Shaping a nanobody against a 10 kDa chaperonin

A tyrosine on one of the target's strands was the landmark of this site, offering a binder both an aromatic ring to lean against and a backbone to hydrogen-bond with. The target was the 10 kDa chaperonin from Rhodospirillales, and the binder was a nanobody of 123 residues. Every structure here was computed, and every statement about binding was inferred from those models, with nothing measured.

The target sequence: MAIAERVIFQPYVEAKRGGGVKPGLPVACRSPEDGQRRAEKAMAGGMIVGGHVVRIMADEDAGDYGEPEFLHVYGRVPEAA

The starting nanobody: DVQLVESGGGLVQPGGSLRLSCAASGFTFSRYTMGWFRQAPGKEREFIGAIMPRMLVEFYAVSVKGRFTISRDNSKNTLYLQMNSLRPEDTAVYYCAALRGFGGLRKGNFDYWGQGTLVTVSS

With each chain numbered sequentially, without an antibody scheme, that tyrosine was target Y65. The binder's F47, F59 and L105 gathered around it, and its Y60 and L105 held it through backbone hydrogen bonds. The binder's CDR2 loop extended across target I8, Q10, P23 and P26, while CDR2 and CDR3 met at target P68. Each candidate was compared with the parent sequence, meaning the best design up to that point.

1. The first candidate carried L56P in CDR2 and was expected to be a weaker binder. Leucine had rested against target P23 and P26 and made a backbone hydrogen bond to target Q10. With proline, the nanobody could not be placed reliably. Proline lacks an amide hydrogen and restricts the backbone, so it may have disrupted that bond.

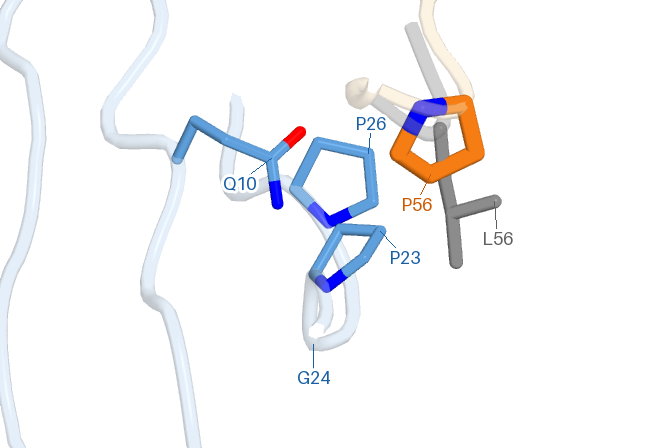
L56P beside target Q10, P23, G24 and P26, with the old side chain in gray, the new one in orange and target residues in blue. Only one of the repeated predictions is pictured each time, with dashes for its possible hydrogen bonds; the description keeps to bonds found in a majority of the models.

2. V57M, at the next CDR2 position, left predicted binding about the same. Methionine kept valine's contacts with target I8 and P26 and also reached V54. Elsewhere, binder M55 picked up target H52 and F70, and binder F59 picked up target I8. The extra contact brought no clear advantage, and valine stayed.

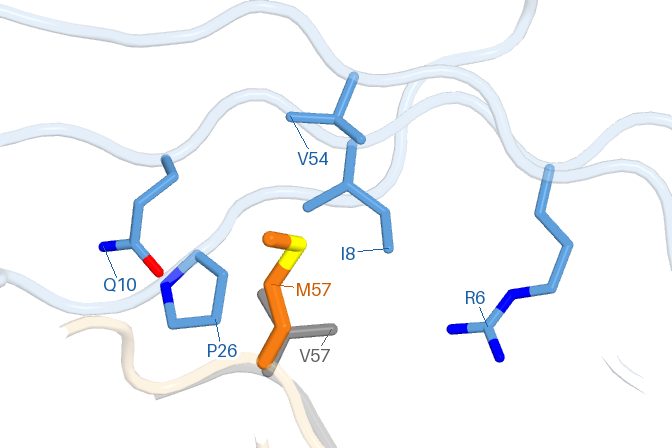
V57M with target R6, I8, Q10, P26 and V54.

3. With L56S, the nanobody was expected to bind about as well as the parent sequence. Serine gave up target P23, kept P26 and the backbone bond to Q10, and added a hydrogen bond to the backbone of target G24. The new polar contact may have offset the lost packing. The substitution was not retained.

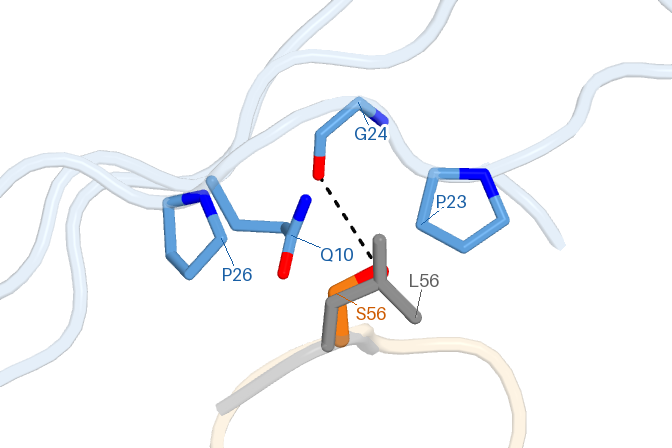
L56S with target Q10, P23, G24 and P26.

4. The CDR2 substitution M52V was expected to make a far weaker binder. Methionine had lain against target P68, whereas the valine candidate had no dependable binding arrangement. Valine is short and branches close to the backbone, so it plausibly could not reach the proline ring.

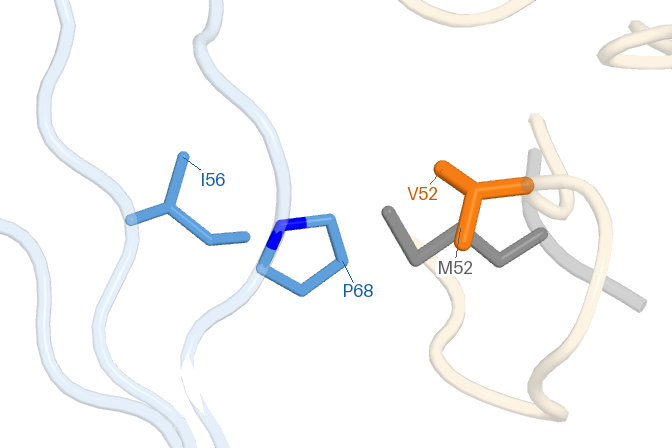
M52V with target I56 and P68.

5. For F59E in CDR2, the expectation was neither a stronger nor a weaker binder. Phenylalanine had touched target R6, I56 and Y65, but the nanobody now sat differently, with glutamate only grazing target P26. Because the arrangement changed, this did not show that a charge suited the ring's old surroundings. The parent sequence kept F59.

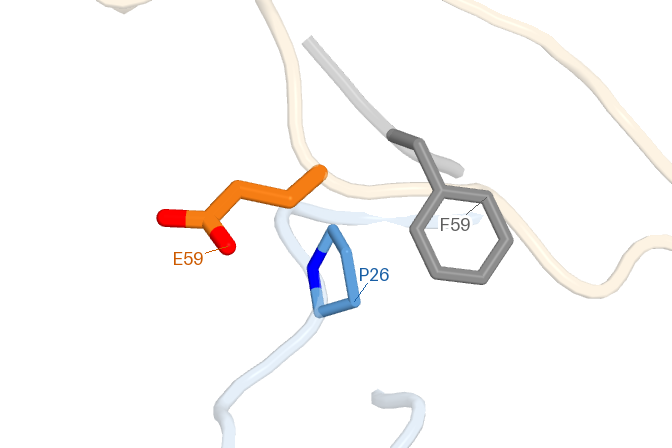
F59E near target P26, with the old binder laid onto the new pose.

6. M55R, also in CDR2, gave what was expected to be a weaker binder. Methionine had leaned on target Q10, and with arginine the placement of the nanobody became uncertain. A charged group is costly to shield from water, which may have made arginine a poor fit here.

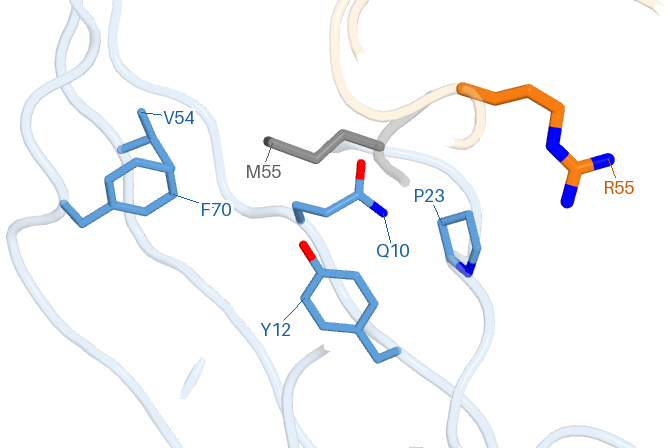
M55R laid onto the earlier design's pose, with target Q10, Y12, P23, V54 and F70.

7. In CDR1, R31M made little difference to expected binding. Arginine had only brushed A81, the last residue of the target chain, and methionine settled against it more fully. Binder R54 also gained a hydrogen bond to the backbone of target E79. These additions near the chain end apparently counted for little, and R31 remained.

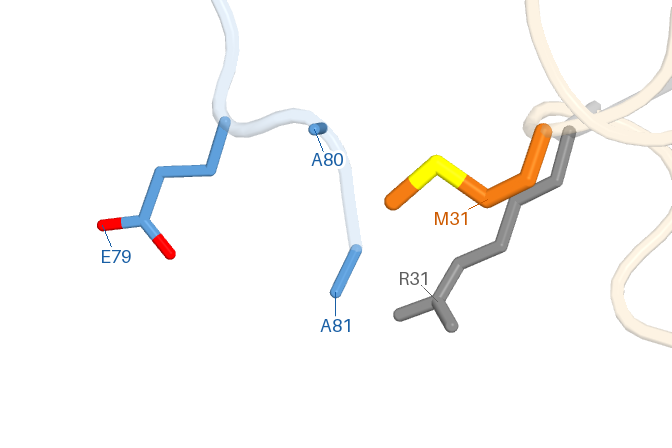
R31M with target E79, A80 and A81.

8. The V57L candidate was expected to be a comparable binder to the parent sequence. Leucine met target I8 and P26 just as valine had, while binder M55 gained target F70 and binder L56 gained target L25. Together with the methionine result, this suggested room for several hydrophobic shapes. Valine was kept.

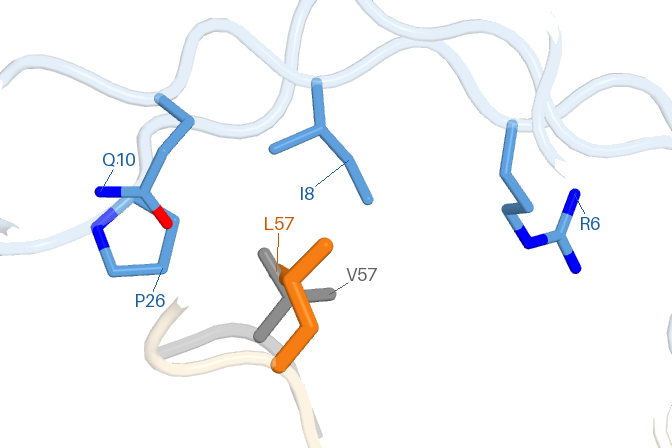
V57L with target R6, I8, Q10 and P26.

9. G103S in CDR3 was expected to yield a weaker binder. Glycine had skimmed target G66, E67 and P68, and with serine no trustworthy complex emerged. The loop may have needed glycine's backbone freedom, or had no space for a side chain where it passed the target.

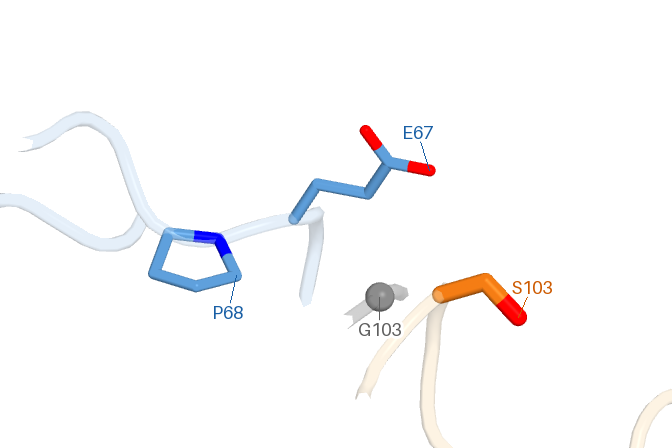
G103S with target E67 and P68.

10. Back in CDR2, M52Y was expected to make a stronger binder. Tyrosine contacted target P68, as methionine had, so the identity of the partner did not explain the gain. Aromatic rings often stack favorably against proline, and a need for reach and broad contact would also fit the valine result. This candidate became the parent sequence.

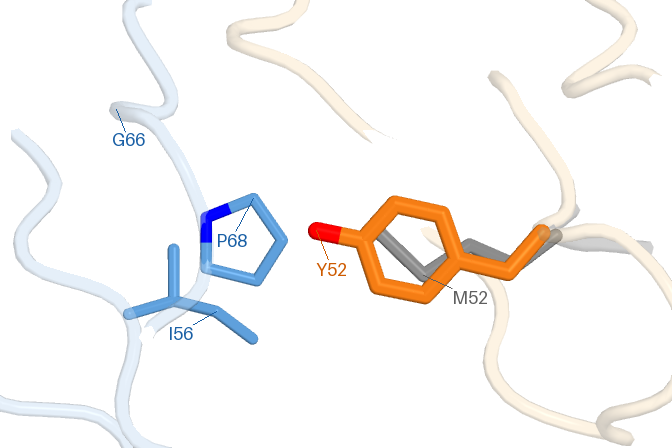
M52Y with target I56, G66 and P68.

11. Adding L56V to the new parent sequence produced a predicted weaker binder. Valine preserved leucine's backbone bond to target Q10 and its contacts with P23 and P26, so the contacts left the loss unexplained. Since serine had been tolerated and proline had not, one possibility was that this position disliked crowding next to the backbone.

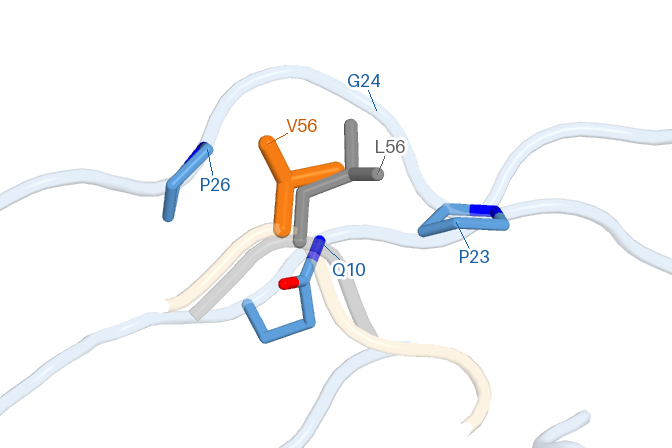
L56V with target Q10, P23, G24 and P26.

12. With M55N, a weaker binder was expected. The nanobody shifted, and position 55 traded target Q10 for a backbone hydrogen bond to Y12 and contact with H52 and F70. Binder V57, E58 and F59 found new contacts, but binder L56 lost its bond to target Q10, and binder F47 and R54 left target G63 and P78, respectively. A short polar side chain seemed unable to support the original arrangement.

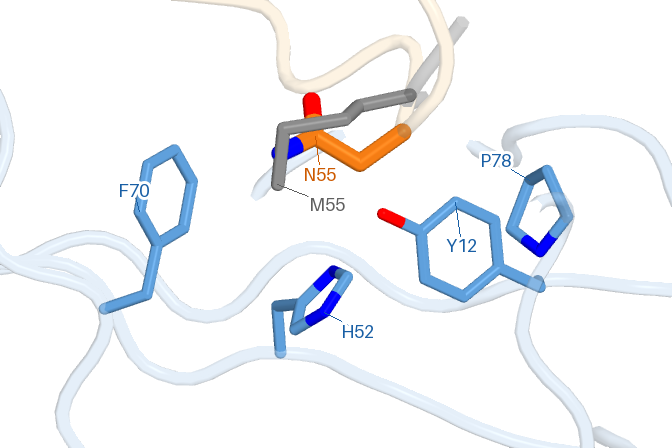
M55N with target Y12, H52, F70 and P78, the old binder laid onto the new pose.

13. E58I in CDR2 was expected to leave binding roughly unchanged. Glutamate had made a backbone hydrogen bond to target R6, whereas isoleucine, in a shifted complex, made one to Q10 and touched P23. Binder M55 moved from target Q10 to Y12 and F70, binder V57 took up Q10, and binder F47 and R54 lost their contacts with target G63 and P78. The exchanges apparently balanced, and E58 stayed.

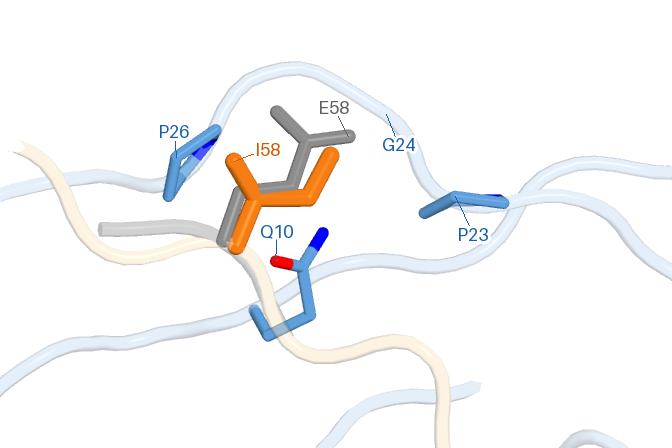
E58I with target Q10, P23, G24 and P26, the old binder laid onto the new pose.

14. The CDR3 candidate G101M was expected to be a stronger binder. Glycine had scarcely reached target A81, while methionine lay against both A80 and A81, and binder R31 gained a hydrogen bond to the backbone of A81. A flexible nonpolar side chain plausibly gave these terminal alanines a surface to rest on. M101 joined Y52 in the parent sequence.

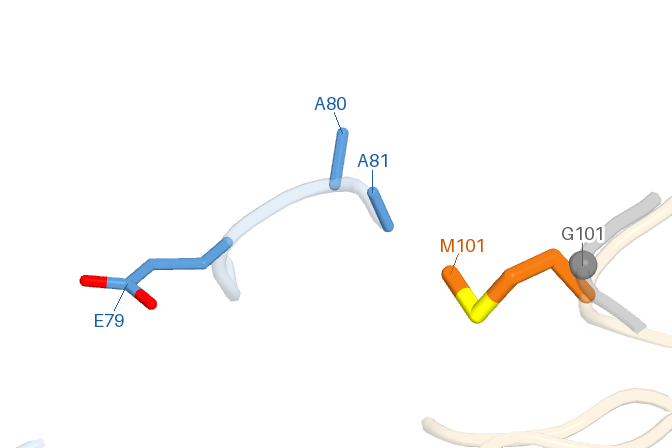
G101M with target E79, A80 and A81.

15. From M55E came the prediction of a far weaker binder. In this parent sequence, methionine contacted target Q10 and F70, and with glutamate the model found no convincing fit. Arginine, asparagine and glutamate had all lost ground here, suggesting that the patch favored a nonpolar partner and tolerated a negative charge especially poorly.

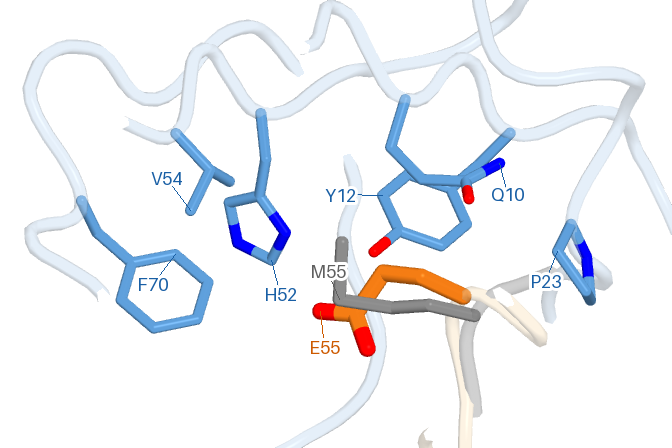
M55E laid onto the earlier design's pose, with target Q10, Y12, P23, H52, V54 and F70.

16. G103V in CDR3 was expected to give a much weaker binder. Glycine's light touch on target G66, E67 and P68 gave way to a valine with no consistent partner, although binder R106 gained packing against target D64. Valine cost more than serine had, as might happen in a tight turn with little room for bulk.

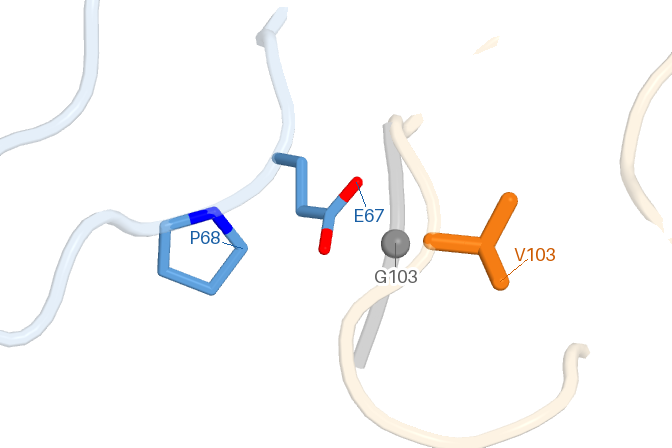
G103V with target E67 and P68.

17. Further along CDR3, R106N was expected to bind on a par with the parent sequence. Arginine's salt bridge to target D64 disappeared, asparagine made no lasting contact, and binder M101 slipped off target A81. Salt bridges open to water often contribute little, which may have been the case here. The parent sequence kept arginine.

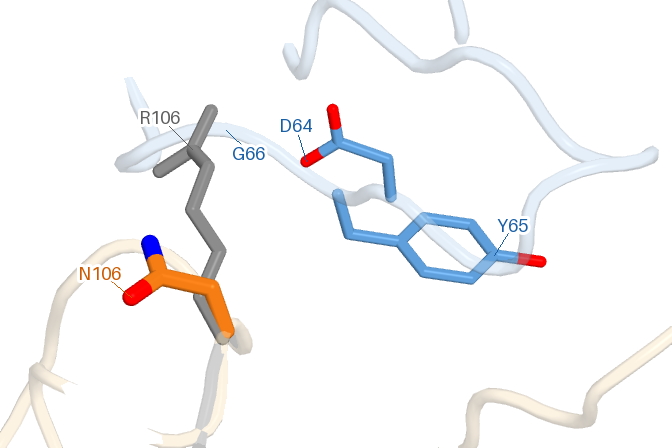
R106N with target D64, Y65 and G66.

18. With G104A in CDR3, the nanobody was expected to be a stronger binder. Glycine had made only glancing contact with target Y65, G66 and E67, while alanine sat against G66. Binder M101 lost target A81 in this candidate. The methyl group may have filled space beside the target's glycine, or steadied the binder's loop. A104 was carried forward.

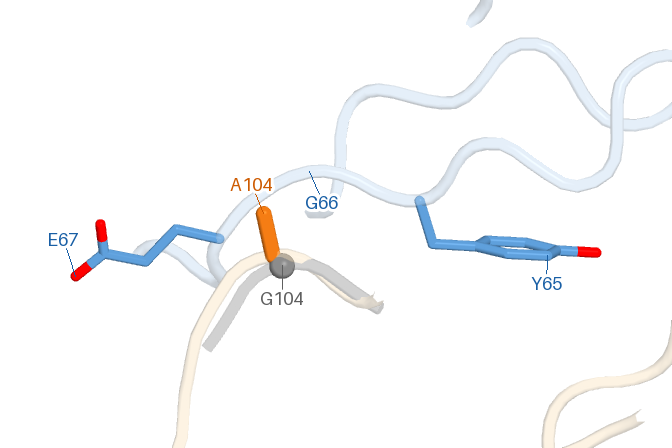
G104A with target Y65, G66 and E67.

19. The CDR3 substitution F102Y was expected to give a binder of similar strength. Tyrosine covered target P68 and F70 as phenylalanine had. The shared ring probably did the work, with the hydroxyl adding no evident benefit, and F102 remained.

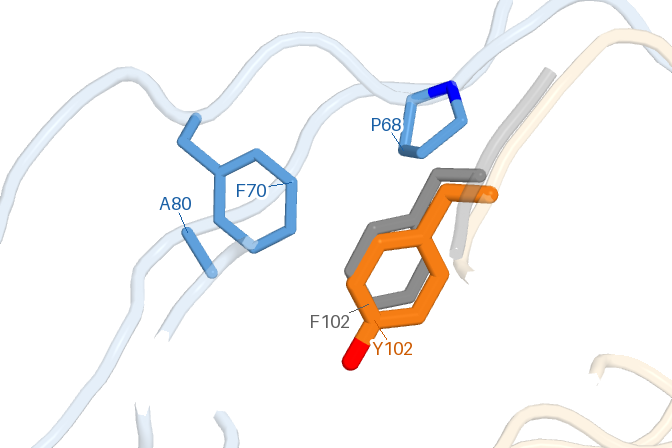
F102Y with target P68, F70 and A80.

The best design overall was candidate 18, which combined M52Y, G101M and G104A. It was expected to be a far stronger binder than the starting nanobody, and its interface was predicted with confidence.

Its sequence: DVQLVESGGGLVQPGGSLRLSCAASGFTFSRYTMGWFRQAPGKEREFIGAIYPRMLVEFYAVSVKGRFTISRDNSKNTLYLQMNSLRPEDTAVYYCAALRMFGALRKGNFDYWGQGTLVTVSS

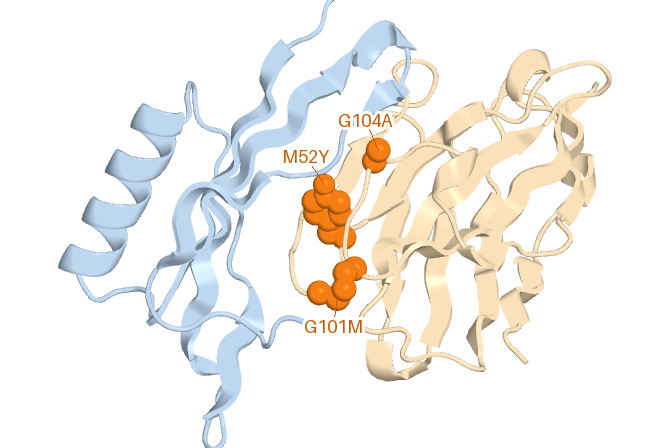
The whole final complex, with the target in pale blue, the binder in pale orange and the side chains that differ from the start as orange spheres.

So what did this target want from a binder? The predictions favored an interface built on backbone hydrogen bonds, from binder L56 and E58 to target Q10 and R6, and from binder Y60 and L105 to target Y65, whose ring was flanked by binder F47 and F59. At target P68 they favored aromatic partners: tyrosine at binder position 52, and either phenylalanine or tyrosine at 102. Methionine was the best residue tried at binder position 55, facing target Q10 and F70.

In CDR3, neighboring positions had different preferences: methionine at 101, glycine at 103, and alanine at 104 against target G66. M101 was not among the firm contacts of the final model, so its role there remained uncertain. Binder position 57 accepted several hydrophobic side chains, and the substitutions tried at 31 and 106 mattered little. Those at 58 and 59 preserved predicted binding but altered how the nanobody sat.

The choices to avoid in the binder, according to the predictions, were valine at 52, charged or polar side chains at 55, proline or valine at 56, and added bulk at 103.